Substitutions in a nanobody against a Rotaria DUF306 protein

The target was a DUF306 domain-containing protein from Rotaria.

Target sequence, possibly a single domain: MASQVVGHWKIVDFPSHPECTGYYFDISSDDQTPNMYRLNTRVVNGMFCSLQHDPTSNQWTLVGAVGATMMMGPPEKMEKENIIGDLMSNIQNLQVKSGEVLVIQTKNGDEVRLQRS

Starting nanobody, numbered sequentially along the chain: EVQLVESGGGLVQPGGSLTLSCAASGFTFSLSPLAWYRQAPGKKRELVAGIDAGGGTGYMDSVKGRFTISRDNAKNSVYLQMNSLRAEDTAVYYCATRLPVLIGGEWYFLVGILWGQGTLVTVSS

Backbone model:
Amino acid sequence: MASQVVGHWKIVDFPSHPECTGYYFDISSDDQTPNMYRLNTRVVNGMFCSLQHDPTSNQWTLVGAVGATMMMGPPEKMEKENIIGDLMSNIQNLQVKSGEVLVIQTKNGDEVRLQRS
Amino acid sequence: EVQLVESGGGLVQPGGSLTLSCAASGFTFSLSPLAWYRQAPGKKRELVAGIDAGGGTGYMDSVKGRFTISRDNAKNSVYLQMNSLRAEDTAVYYCATRLPVLIGGEWYFLVGILWGQGTLVTVSS
């Protein structure tokens, strides 16, 4: 169910951007807000957003914007950060398969697979 | 209105120098990271150099030692000094930033990139 998204997840398949494999997403739940989840990651900067799940429609919605901390790093990593930030901004659906694989579907038709670590 | 306006592009011979400027308005410049990207014909836009609010910098490998990014917070401007120019440096150069946002009383940046319109640099003999 939606609470299965909670965990530490490693990107293992990102077909449009294979250079971004090996980065992690951390998903936690908000004890005070039902069906609200916090997504955190780090490339150069910490990046974060909140996602709301509607259990009736099974829809996922980005709440607000994706925020980042304030550091400049090597351009190659900054480019991966931009790609991963764009992924976070475009999340349309989250699904966990067999408790071990997180599948993220995006608004532009990407399907990104992450392995529980 | 948020604006980034680049200038200083032109035609230069190999080995020459140019200074690009980007004037910013409509956001808190001193808090924001600034960057220069470039896009050569038929290629993807690539990050050339960046500078954060504290003055920390990063450069792509092929420009290290030749290009210098700097900022002047009093003039809301970021600069790219380009020395020892090569034909492969030919591109449209774009100024870019992330806009600051206040979340829960703390400053962060939106991950979306705001782009200028670009300035053309041509390196040719």

All structures and outcomes described here are computed predictions, and none was measured in an experiment.

In the first step, the binder with Y108->D was predicted to fall far short of the starting sequence. Y108, in the binder's CDR3, had rested against target residues F48, A68 and T69, and the variant could not be placed reliably. A short, charged aspartate was probably a poor partner for the ring of F48.

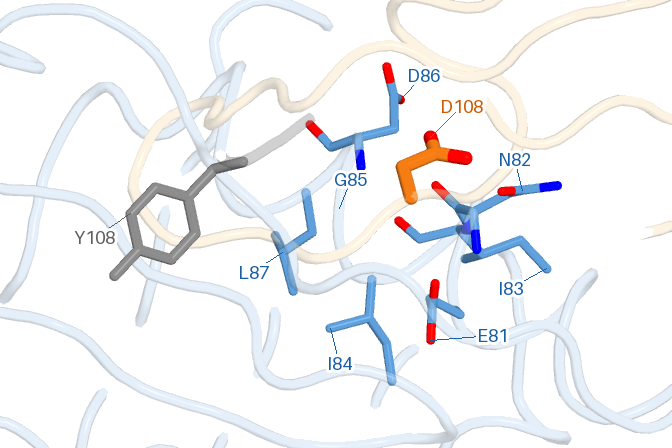
Y108->D laid onto the earlier pose, with the old side chain gray, the new one orange and target residues E81 to L87 blue. Throughout, dashed lines are the polar contacts of just the one model drawn; some don't hold up in repeat predictions, and the text doesn't count them.

Variant R98->T/Y108->L/L110->F showed a large loss in predicted affinity. Of these CDR3 residues, R98 had formed a salt bridge with target E81 and a hydrogen bond to N82, Y108 had covered the F48 patch, and L110 had grazed target A65 and V66. No clear binding geometry emerged, and the loss could not be assigned to one substitution.

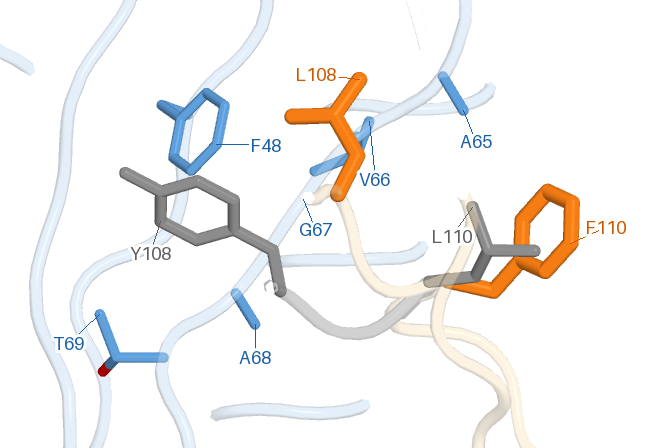
Y108->L and L110->F laid onto the earlier pose, near target F48 and A65 to T69.

In the G56->A variant, the modelled interaction with the target was preserved. This CDR2 position only brushed target M72, with or without the extra methyl group. The start remained the parent sequence.

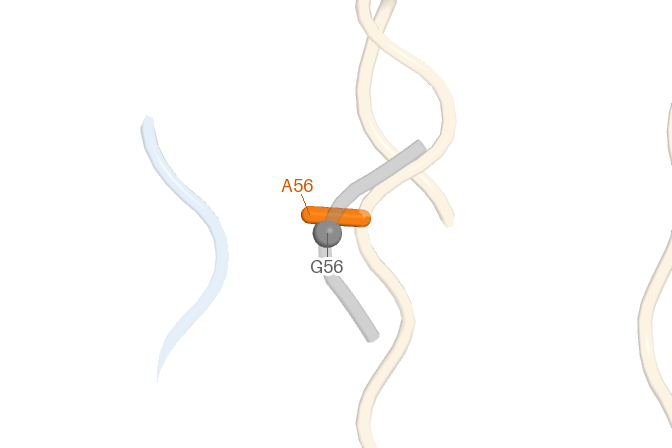
G56->A, with no target residue close enough to be drawn.

The binder with I113->F was predicted to underperform the parent sequence. I113 in CDR3 had leaned on target N82, and the variant's placement was uncertain. A rigid aromatic ring may have been too bulky there.

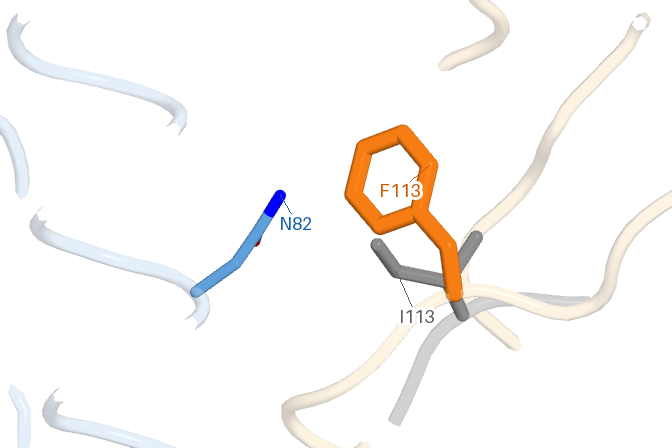
I113->F beside target N82.

Variant V111->I lost predicted affinity. V111 in CDR3 had nestled against target M47, V66 and G85 while its backbone hydrogen-bonded to that of V66. The variant gave no dependable pose, which suggested that this nonpolar site had little room for even one more carbon.

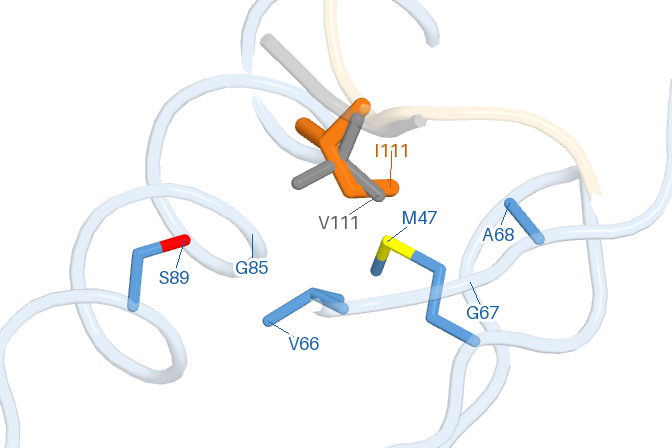
V111->I among target residues including M47, V66 and G85.

In the R98->L variant, the computed interaction was greatly weakened, and the binder's position was unresolved. Leucine has neither the charge to pair with target E81 nor a side-chain donor for N82, so losing the arginine's polar bonds was the likely cause.

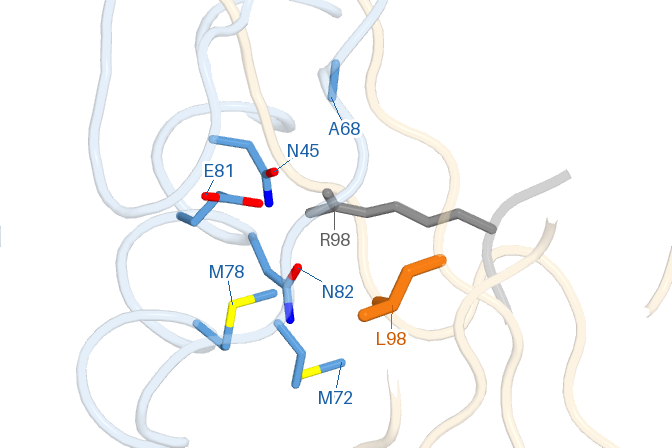
R98->L laid onto the earlier pose, near target M78, E81 and N82.

The binder with R98->Y was expected to bind far more weakly than the parent sequence, and it too lacked a settled pose. Tyrosine can donate a hydrogen bond but cannot form a salt bridge, which pointed to the positive charge facing target E81 as the important feature.

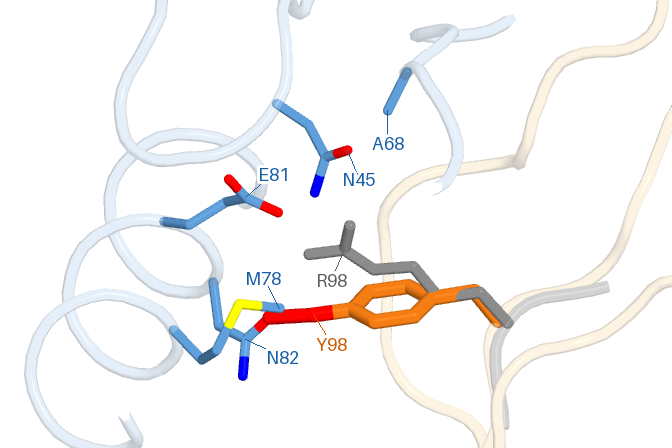
R98->Y near target M78, E81 and N82.

Variant I51->A/G58->Y/Y108->V showed essentially no change in predicted affinity, although it adopted a different pose. In CDR2, position 51 gave up its faint contact with target M72. G58 had skimmed target M72, G73 and P75, whereas Y58 lay against M71 and hydrogen-bonded to the M72 backbone. Binder V108 met target A65 instead of the F48 patch. These gains and losses may have cancelled, and the parent sequence was kept.

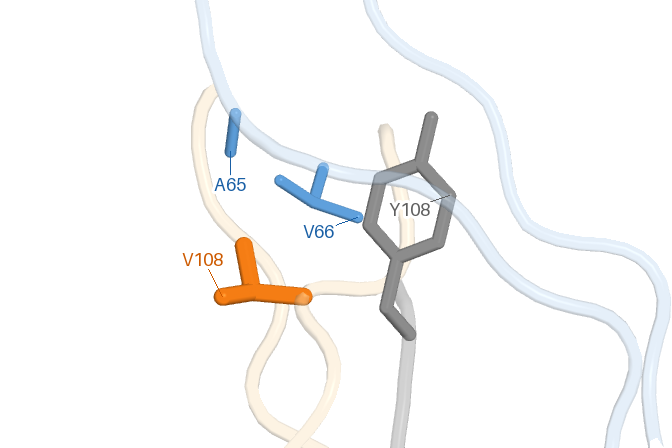
Y108->V near target A65 and V66, with the old binder laid onto the new pose.

In the G56->V/Y108->V/F109->M variant, the predicted interaction stayed about as strong. Position 56 remained at the fringe of target M72, and V108 kept target F48 but no longer reached A68 or T69. In CDR3, M109 retained the phenylalanine's backbone hydrogen bond with target A68 and its contact with M70. Elsewhere, binder V111 picked up target G67, while binder I103 lost F48. None of these substitutions was carried forward.

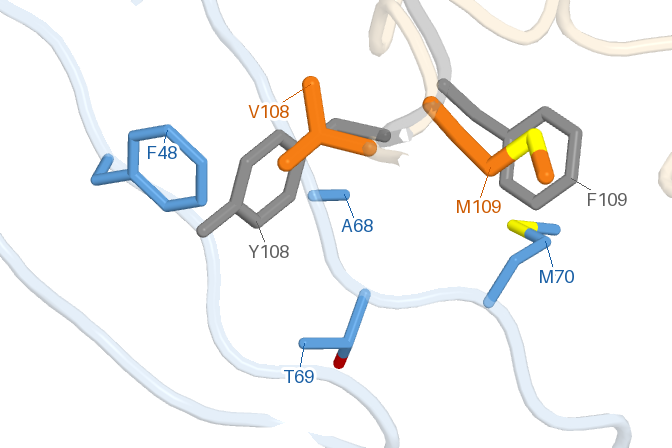
F109->M and Y108->V with target F48, A68, T69 and M70.

The binder with Y108->F matched the parent sequence in predicted affinity and was not retained. Phenylalanine covered target F48, A68 and T69 just as tyrosine had, so the hydroxyl appeared dispensable.

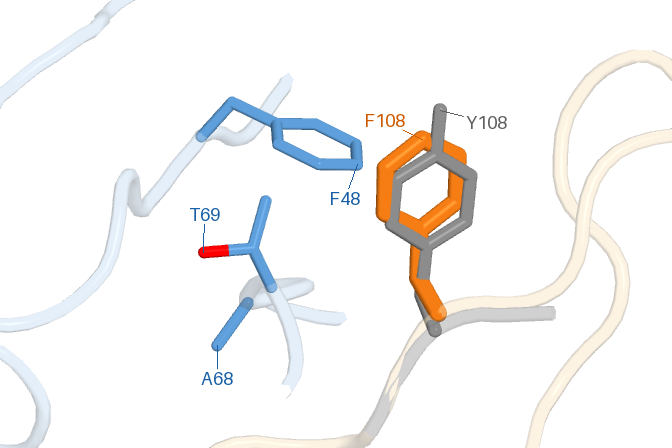
Y108->F with target F48, A68 and T69.

Variant P33->I gained predicted affinity and became the parent sequence. The CDR1 proline had scarcely reached target M72, whereas isoleucine settled against M70 and M71. Methionines offer a flexible, greasy surface, and the branched hydrocarbon side chain probably buried more of it.

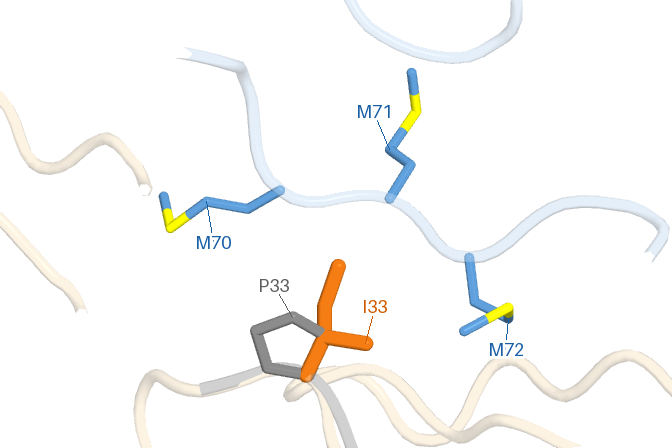
P33->I beside target M70, M71 and M72.

In the R98->Y variant of this new parent sequence, the modelled interaction was again much weaker, with no reliable pose. The added CDR1 packing apparently could not make up for the arginine's bonds to target E81 and N82.

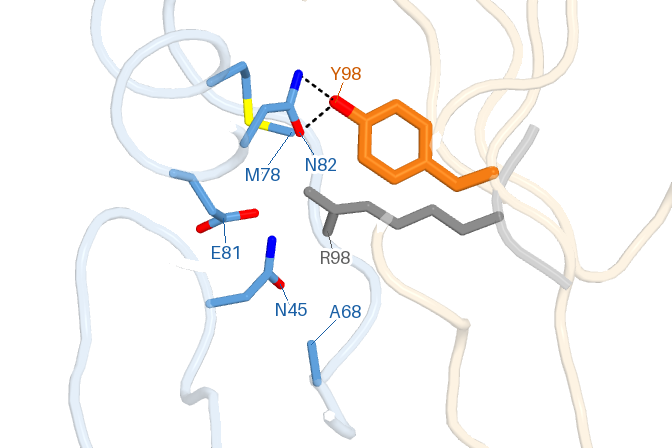
R98->Y with target N45, A68, M78, E81 and N82.

The binder with R98->S was predicted to trail the parent sequence by a wide margin, and its placement was unclear. Small polar, aliphatic and aromatic replacements had now all fared badly, consistent with a need for a charged partner for target E81.

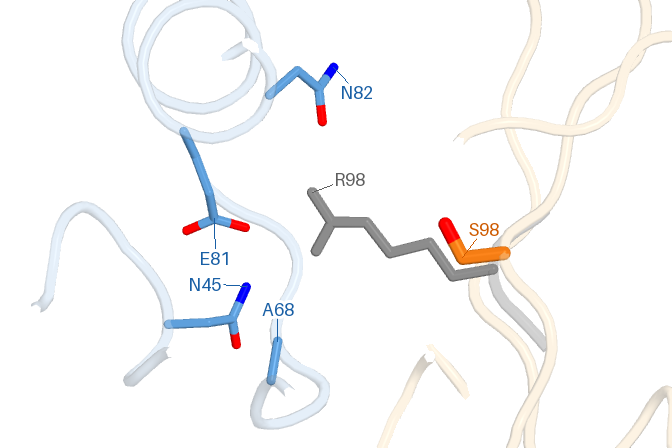
R98->S with target N45, A68, E81 and N82.

Variant L31->V/G56->N/F109->R brought a gain in computed affinity, and all three substitutions were carried forward. Position 31 in CDR1 and position 56 stayed in marginal contact with target M70 and M72, respectively. R109 kept the backbone bond to target A68 and the contact with M70, while adding packing against A68, a hydrogen bond to the T69 backbone and a salt bridge with E81. Binder R98, meanwhile, lost its own bridge to E81. The contacts changed most at position 109, but this step did not separate the substitutions' effects.

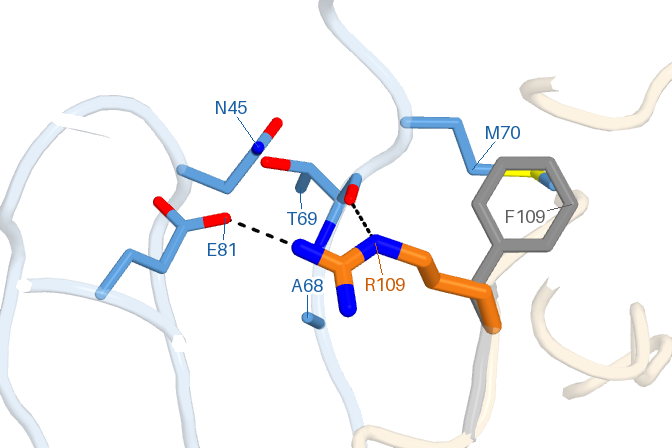
F109->R with target N45, A68, T69, M70 and E81.

In the R98->E variant, the predicted interaction was greatly strengthened, making it the new parent sequence. R98 had still hydrogen-bonded to target N82, whereas E98 made no lasting target contact, so the contacts alone did not explain the gain. The earlier replacements at 98 had all removed the partner of target E81, a role that binder R109 now filled. A second arginine nearby may have repelled R109, while a glutamate could have helped hold it in place.

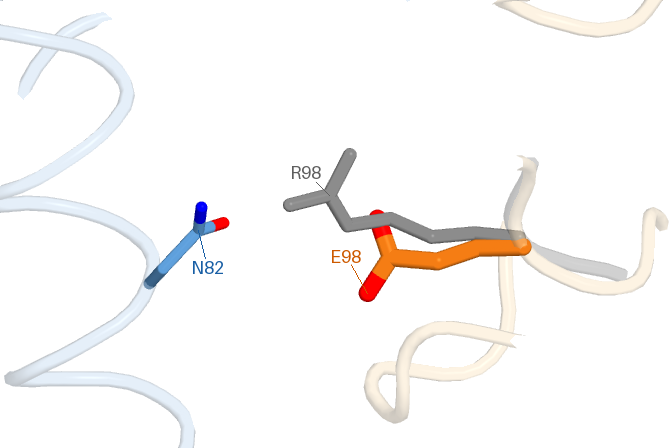
R98->E near target N82.

The binder with R109->I fell far below the parent sequence in predicted affinity. Isoleucine preserved the backbone bond with target A68 and the packing against A68 and M70, but lost the T69 hydrogen bond and the E81 salt bridge. This single substitution implied that the arginine's charged tip mattered greatly, at least alongside binder E98.

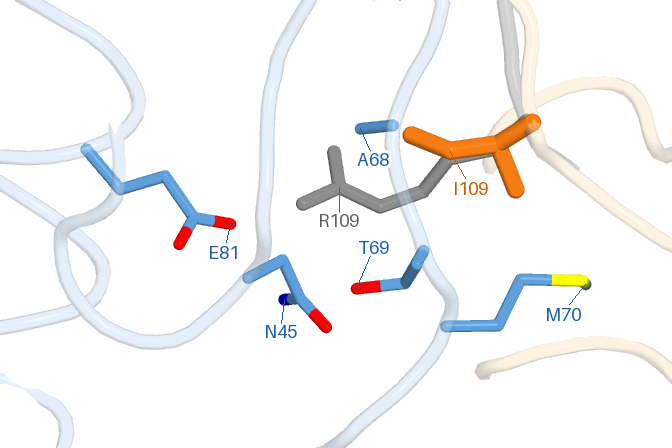
R109->I with target N45, A68, T69, M70 and E81.

Variant T57->L left predicted affinity about the same and was not kept. Both side chains at this CDR2 position made only glancing contact with target M72, so leucine presumably found little surface to bury.

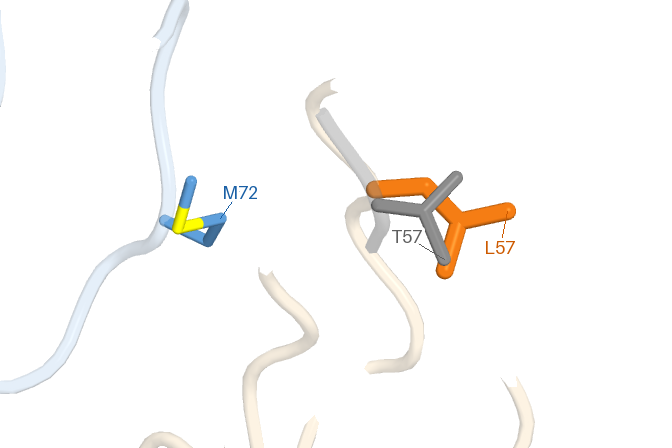
T57->L near target M72.

The best design overall carried L31->V/P33->I/G56->N/R98->E/F109->R. It had a confidently modelled interface and was predicted to bind far better than the start.

Final sequence: EVQLVESGGGLVQPGGSLTLSCAASGFTFSVSILAWYRQAPGKKRELVAGIDAGGNTGYMDSVKGRFTISRDNAKNSVYLQMNSLRAEDTAVYYCATELPVLIGGEWYRLVGILWGQGTLVTVSS

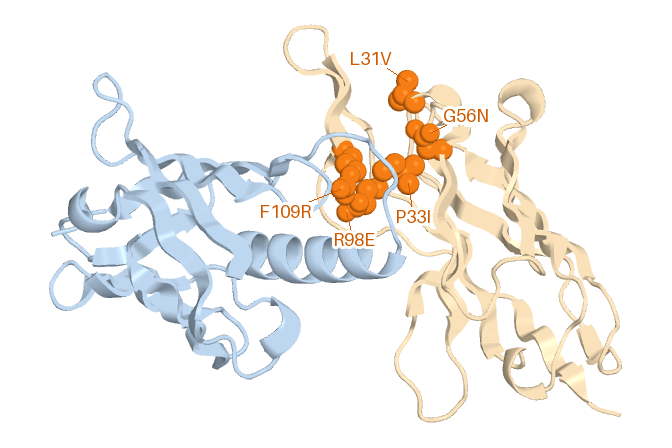
The final complex, with the target pale blue, the binder pale orange and side chains that differ from the start as orange spheres.

Overall, the predictions favored a binder that followed the target's V66 to M72 loop and supplied a positive charge to E81 on the nearby helix. Arginine at binder position 109 did both, and worked best with glutamate at 98. The backbones of binder residues 109 and 111 paired with target A68 and V66, with compact valine preferred at 111. Tyrosine or phenylalanine at 108 suited target F48, though valine was tolerated in combinations. Binder I33 covered the target's methionine stretch, joined by V31 and by D52, which also hydrogen-bonded to the M72 backbone. In the framework, the unvaried Y37 bonded to target N82, and L47 lay against P75, M78 and E79.

The predictions disfavored aspartate at binder position 108, the larger side chains tried at 111 and 113, and, most consistently, leaving target E81 without a positively charged partner. Single substitutions at the peripheral binder positions 56 and 57 made little difference.